Mutating a minibinder against an Ogr/Delta-type zinc finger protein

The surface covered by this binder is one face of a helix, edged by a second helix and a patch of loops, on the zinc finger Ogr/Delta-type domain-containing protein from Chroococcidiopsis. The binder has 63 residues and three helices. All structures and binding changes described here were computed, and none was checked by measurement.

Target sequence: MKQLFSSMTCCPYCGSPITLASAENIYGRKGFGRVWICTKYPDCDAYVGAHQNGSPKGSLANRQLREWRQAAHAAFDPVWQSGKMTRNAAYKWLSQQLGISKSQTHIAMFDLDRCRAVVELMQSYEKNEL

Starting binder: QSKRYKRMKKIAIRFAKYKMKENKKNPELAKYLVKYAISALRRFASGEYSDEEVFFDFLFDGN

Folding the sequences together gives this model.
Amino acid sequence: MKQLFSSMTCCPYCGSPITLASAENIYGRKGFGRVWICTKYPDCDAYVGAHQNGSPKGSLANRQLREWRQAAHAAFDPVWQSGKMTRNAAYKWLSQQLGISKSQTHIAMFDLDRCRAVVELMQSYEKNEL
Amino acid sequence: QSKRYKRMKKIAIRFAKYKMKENKKNPELAKYLVKYAISALRRFASGEYSDEEVFFDFLFDGN
């Protein structure tokens, strides 16, 4: 099985194999669990956190995409963290605004364009609620 | 505030300062990354994160 590499998928940025590794190699501390990471790291800096069972929390992301996913969370999460709306209702609302299914509405799977769309949506939403 | 909360606050501030430095050319993005760090700290304070390791994972993973 020489054509099987250490991962089931390839890095979307460089095409190299991805692998499950300790997050210690990225964060410099034990206890952060595991990540799916490009085998060309750090030259290709794509990774995503893994659940305890090893499944990925989202799609691999380079630094720019990770930052925009963080920005999308910062813009959107207050909708449900404030308590004005349940998390489930907030995500249904978001999916409707983005024109995608609720099952596709997972920020850890979003690309740059969709993350930017979330930020823009929330800027418009905040103006209308003021 | 608890000793753990003060420690997490220092980490969140360090994160925010680093993101502002890295994103000087995009101050709008930097603003949201600062908000992200504040949100992470609020979730820790509300008990959503039961220990430092879960807080660090959320702050740096961006799930």

In the starting model, the binder's second helix laid L29, Y32, L33 and Y36 along the target helix, from E67 to A75. On its first helix, K19 and E22 formed salt bridges with target E67 and R63. On its third, F56, D57 and F60 met target F32, K57 and Y27, respectively. Each round mutated the current lead, the best binder up to that point, and was compared with it.

The first round changed E to K at position 52, and predicted binding was about the same. The glutamate had no stable contact, and the lysine only grazed target G31, so the reversed charge probably had little to act on. The starting design was kept.

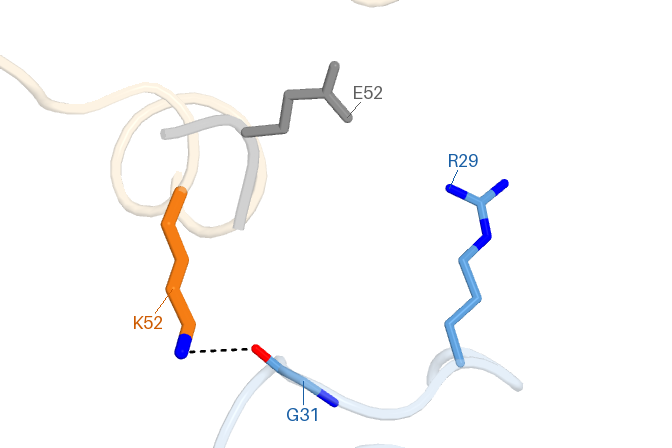
E to K at position 52 is shown near target R29 and G31, with the old side chain gray, the new one orange and target residues blue. Dashes in these pictures mark polar contacts in a single prediction; only those that persist from model to model count as bonds in the text.

Round 2, N to Q at position 63, also left predicted affinity essentially unchanged. The binder's terminal asparagine brushed target K57, H73, H106 and A108, while the longer glutamine made equally faint contact with H73 and A108. It was not retained.

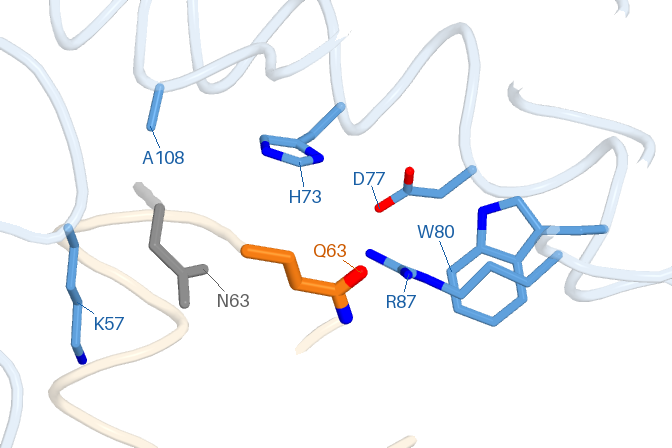
N to Q at position 63 is shown with target K57, H73, D77, W80, R87 and A108.

In round 3, L to V at position 59 was neither favored nor disfavored by the calculation. Leucine had no steady partner, whereas valine made a backbone hydrogen bond to target Q70. That bond brought no evident benefit, and the current lead stood.

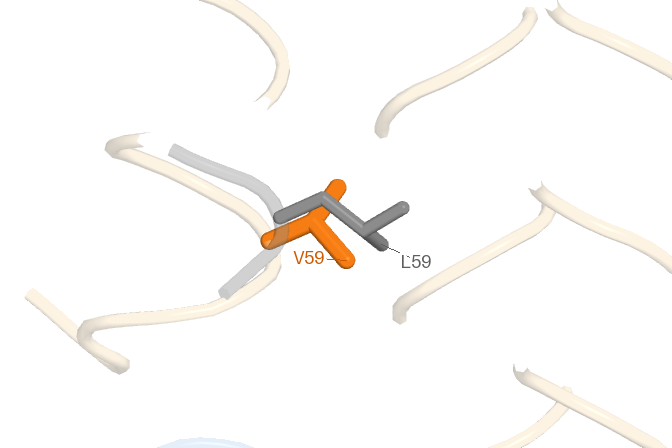
L to V at position 59 is shown, with no target residue near enough to draw.

Round 4 changed L to A at position 33, and predicted binding was far weaker. Leucine had rested against target E67 and Q70, polar residues whose carbon stems offer a packing surface. Alanine held neither, and binder K19 also stopped packing against E67. The methyl group probably left a hollow in the middle of the interface, so leucine stayed.

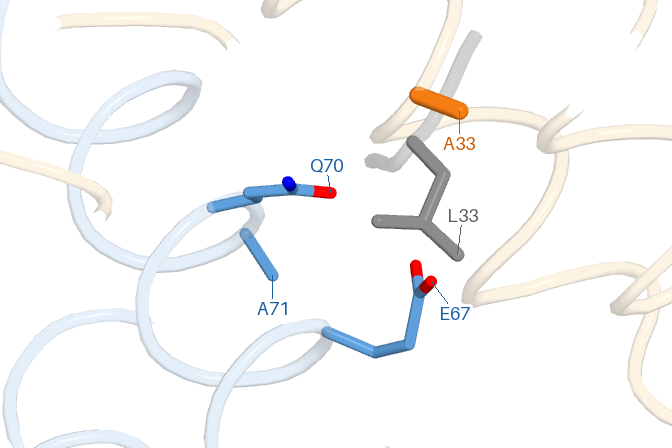
L to A at position 33 is shown with target E67, Q70 and A71.

Round 5 combined E to W at position 22 with E to L at position 53, and predicted affinity hardly moved. Tryptophan preserved the packing against target R63 but gave up the salt bridge. Leucine skimmed target G31 and F32, where glutamate had no lasting contact. The mutations may have been individually neutral or may have cancelled, and neither was kept.

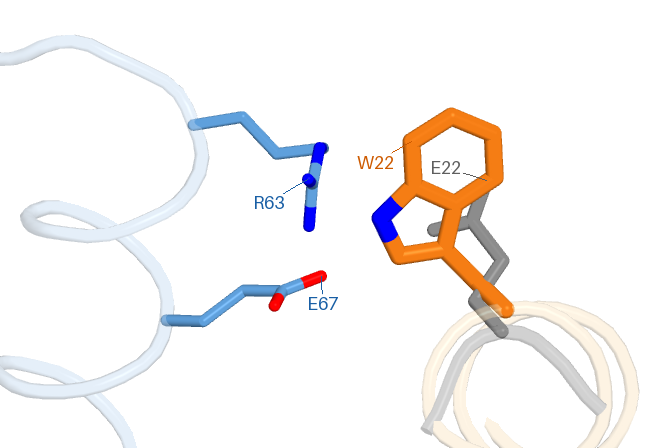
E to W at position 22 is shown with target R63 and E67.

In round 6, F to Y at position 56 was predicted to improve binding. Phenylalanine had packed against target F32. Tyrosine kept that contact, added target Y27 and hydrogen-bonded to target R29. A ring tipped with a hydroxyl seems well suited to this mixed aromatic and polar patch. Nearby, binder E53, F60 and D61 gained contacts with target F32, Y47 and V48, respectively. This design became the current lead.

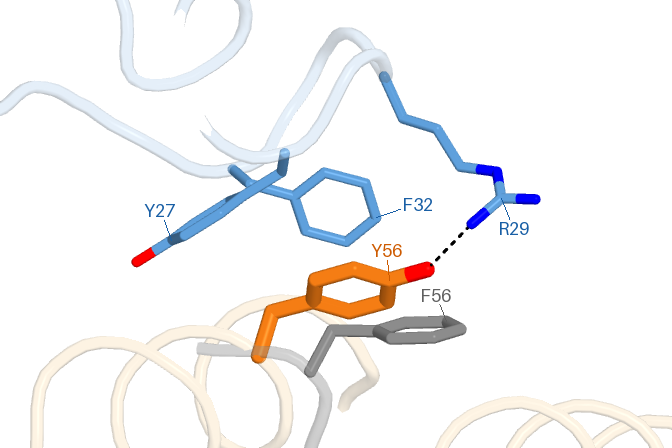
F to Y at position 56 is shown with target Y27, R29 and F32.

Round 7 changed E to D at position 53, and predicted affinity was lower. Glutamate now lay against target G31 and F32, but aspartate only brushed target K57, and the salt bridge from binder R43 to target D77 disappeared. Since the charge was conserved, shorter reach is the likely cause. Glutamate was retained.

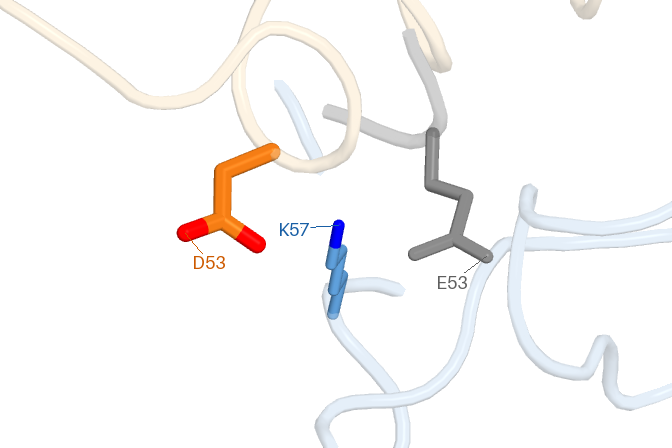
E to D at position 53 is shown near target K57, with the old binder overlaid on the new pose.

Round 8 paired E to K at position 52 with N to Q at position 63, which the calculation disfavored. Lysine still packed against target F32. Glutamine kept target K57, lost A108 and made a backbone hydrogen bond to target H73. The cost may have lain elsewhere, as binder E53, Y56 and D61 lost their packing against target F32, Y27 and V48. The pair was dropped.

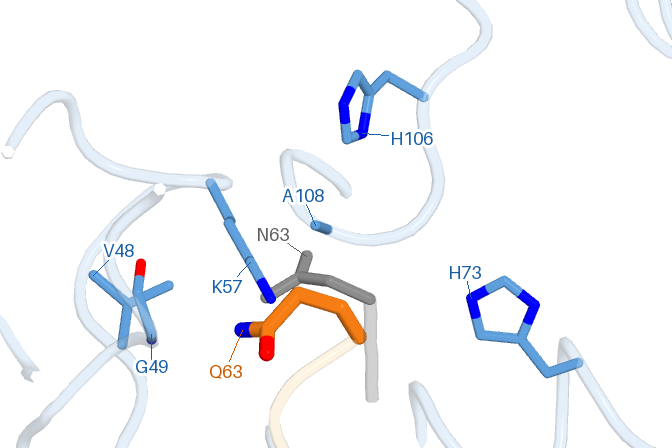
N to Q at position 63 is shown with target V48, G49, K57, H73, H106 and A108.

Round 9 brought L to P at position 29 and L to A at position 33, and predicted binding was much weaker. The leucines had covered target W68 and E67, but the mutant could not be placed reliably, so its contacts are unknown. Proline can disrupt a helix, though the alanine alone had already been very costly. Both leucines stayed.

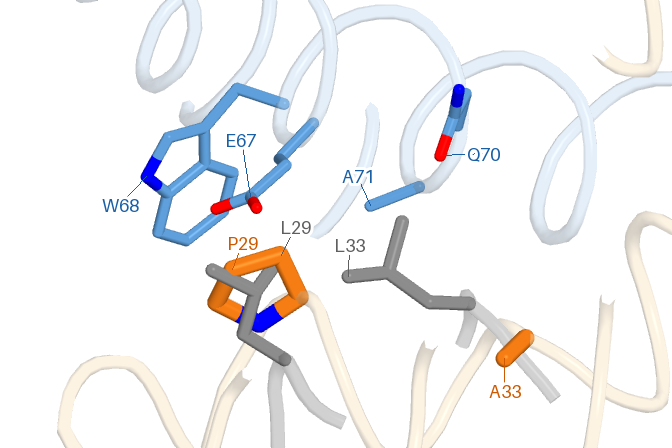
L to P at position 29 and L to A at position 33 are shown with target E67, W68, Q70 and A71.

In round 10, E to K at position 52, on its own, was predicted to impair binding. Packing against target F32 dwindled to a light touch, and binder Y56 again lost target Y27. Neutral in round 1, this mutation probably mattered now because the position had joined the interface, close to the positive target R29. It could also account for round 8, and was discarded.

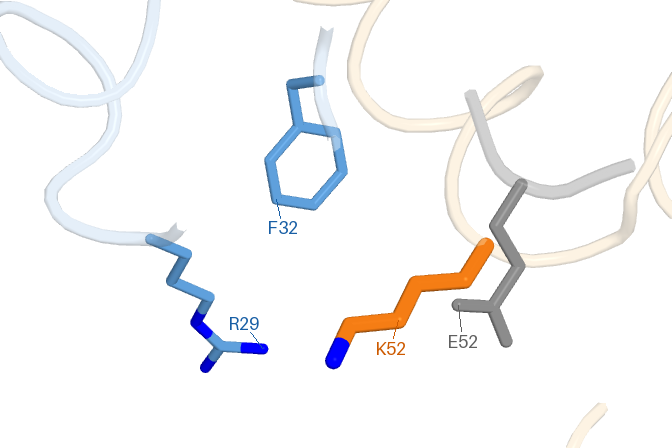
E to K at position 52 is shown with target R29 and F32.

Round 11 changed Y to N at position 36, and predicted affinity was far lower. Tyrosine had spanned target Q70 and H73, whereas asparagine reached only Q70. Binder N23 and F60 also lost hydrogen bonds to the target. A small amide apparently could not replace the broad ring, which was kept.

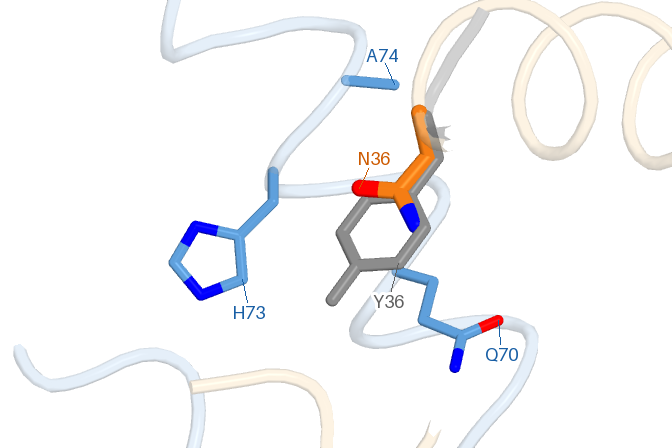
Y to N at position 36 is shown with target Q70, H73 and A74.

With D to G at position 61 in round 12, predicted binding stayed about level. Aspartate had packed against target V48 and hydrogen-bonded to the backbone of target G49, while glycine merely grazed target Y27 and R66. The aspartate's contacts therefore seemed dispensable, but the current lead was unchanged.

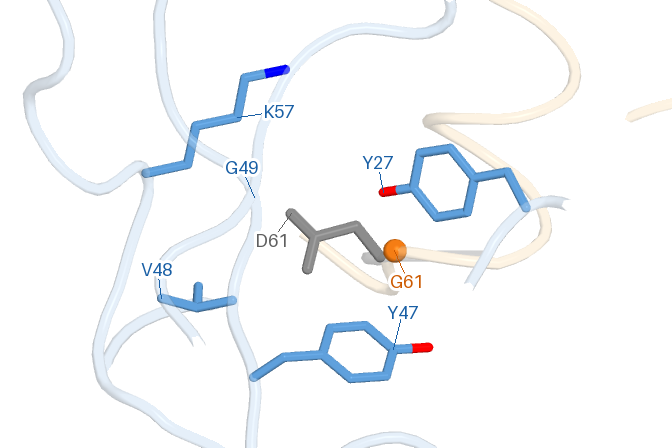
D to G at position 61 is shown with target Y27, Y47, V48, G49 and K57.

In round 13, Y to Q at position 32 was strongly disfavored by the calculation. The ring had covered a hydrophobic patch formed by target A71, A74, A75 and V119. Glutamine packed only against A71 and hydrogen-bonded to the backbone of A75. Neither that bond nor new salt bridges elsewhere appeared to repay the lost burial, and tyrosine stayed.

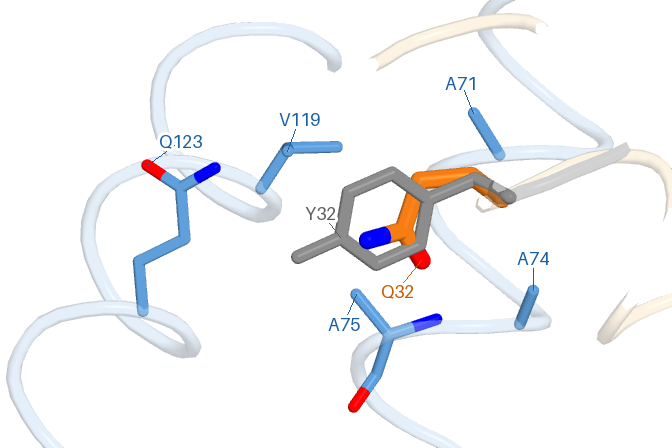
Y to Q at position 32 is shown with target A71, A74, A75, V119 and Q123.

Round 14 combined D to S at position 57 with N to Q at position 63, and predicted binding was stronger. Serine replaced the salt bridge and packing with target K57 by a hydrogen bond. Glutamine kept the asparagine's packing against target K57 and A108, added V48, and formed hydrogen bonds to the target's G49 backbone and, through its own backbone, to H73. Binder D61 left target V48 and G49 and bonded to target Y27. The smaller serine may have let the longer glutamine settle, but it was never tried alone, so neither mutation can take the credit. Both entered the current lead.

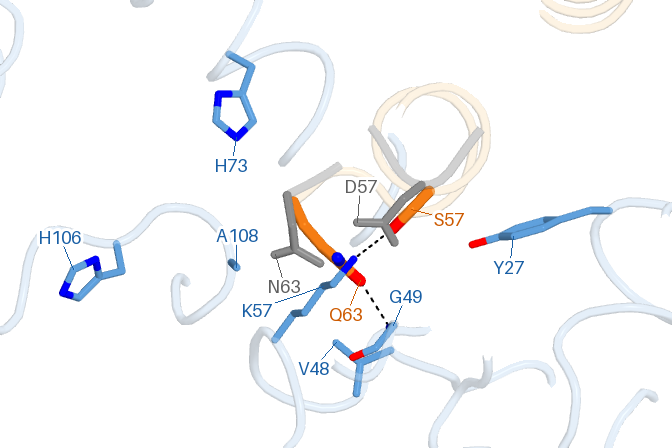
D to S at position 57 and N to Q at position 63 are shown with target Y27, V48, G49, K57, H73, H106 and A108.

Round 15, E to I at position 28, lowered predicted affinity. Isoleucine packed against target Q123, which glutamate had only brushed. However, binder Y32 traded its hydrogen bond to Q123 for one to target E126, and binder Y56 lost target Y27. The added packing may have disturbed better interactions, and the mutation was dropped.

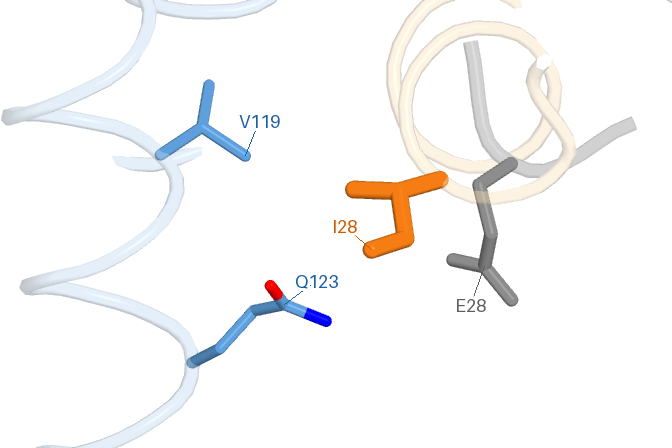
E to I at position 28 is shown with target V119 and Q123.

Round 16 returned to L to V at position 59, and predicted binding was far weaker. The residue's backbone hydrogen bonding moved from target Q70 to target Y27 and Y47, and valine packed against Y27. Binder S57 and F60 lost their bonds to target K57 and Q70. Beta-branched valine, tolerated in round 3, perhaps no longer fitted the rearranged end of the helix. Leucine remained.

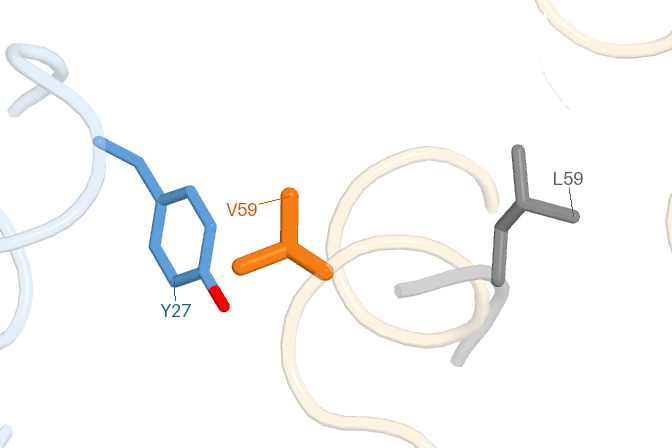
L to V at position 59 is shown near target Y27, with the old binder overlaid on the new pose.

In round 17, E to Q at position 22 with E to D at position 53 was predicted to impair binding severely. Glutamine still lay against target R63 but without the salt bridge, and aspartate let go of target F32. Binder E52 lost its salt bridge to target R29, and binder Y56 its packing against Y27 and R29. Rounds 5 and 7 make the aspartate the likelier cause, though the glutamine may have contributed. Neither was kept.

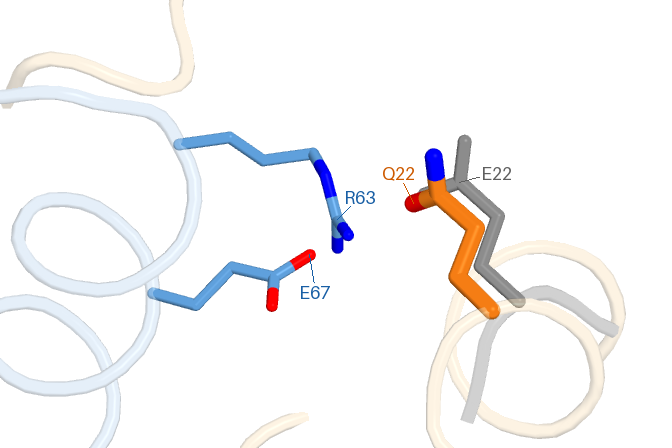
E to Q at position 22 is shown with target R63 and E67.

Round 18 joined E to D at position 53 with L to V at position 59, and predicted affinity was much lower. Aspartate again lost target F32, while valine shifted from target Q70 to Y27, which binder Y56 no longer packed against. Each mutation had already been disfavored alone, and the pair was set aside.

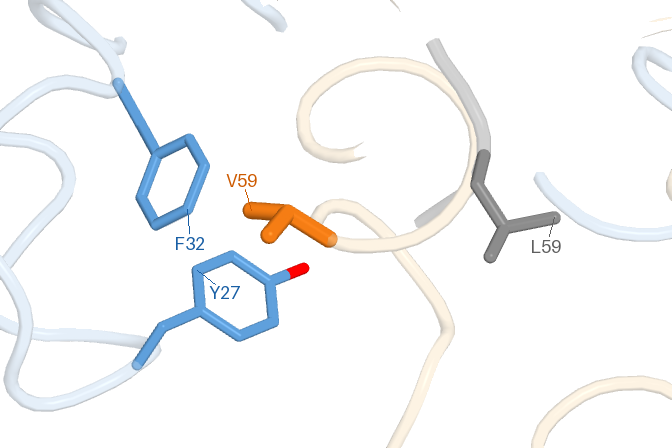
L to V at position 59 is shown near target Y27 and F32, with the old binder overlaid on the new pose.

The best design came from round 14 and carried F to Y at position 56, D to S at position 57 and N to Q at position 63. Its interface was modelled with confidence, and its predicted binding was far stronger than that of the starting design.

Final binder: QSKRYKRMKKIAIRFAKYKMKENKKNPELAKYLVKYAISALRRFASGEYSDEEVFYSFLFDGQ

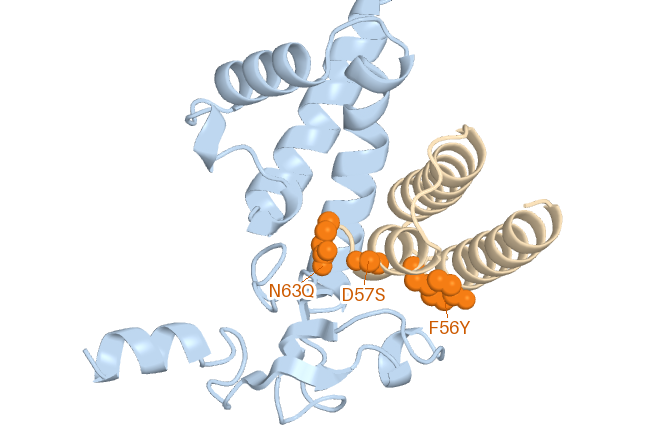
The final complex is shown with the target pale blue, the binder pale orange and side chains that differ from the start as orange spheres.

For this target, the predictions favor large side chains on the binder's second helix: Y32 over the target's alanine-rich patch, L33 against target E67 and Q70, and Y36 across target Q70 and H73. Shrinking any of these was very costly. On the third helix they favor tyrosine at 56, facing target Y27, R29 and F32, supported by glutamates at 52 and 53. They also favor serine at 57 together with glutamine at 63 around target K57, while the side chain at binder position 61 seemed dispensable when tested.

Once the third helix is seated this way, the predictions argue against lysine at 52, aspartate at 53, valine at 59 and isoleucine at 28. Several disfavored designs gained new contacts while losing the one between binder Y56 and target Y27, so that contact appears worth protecting.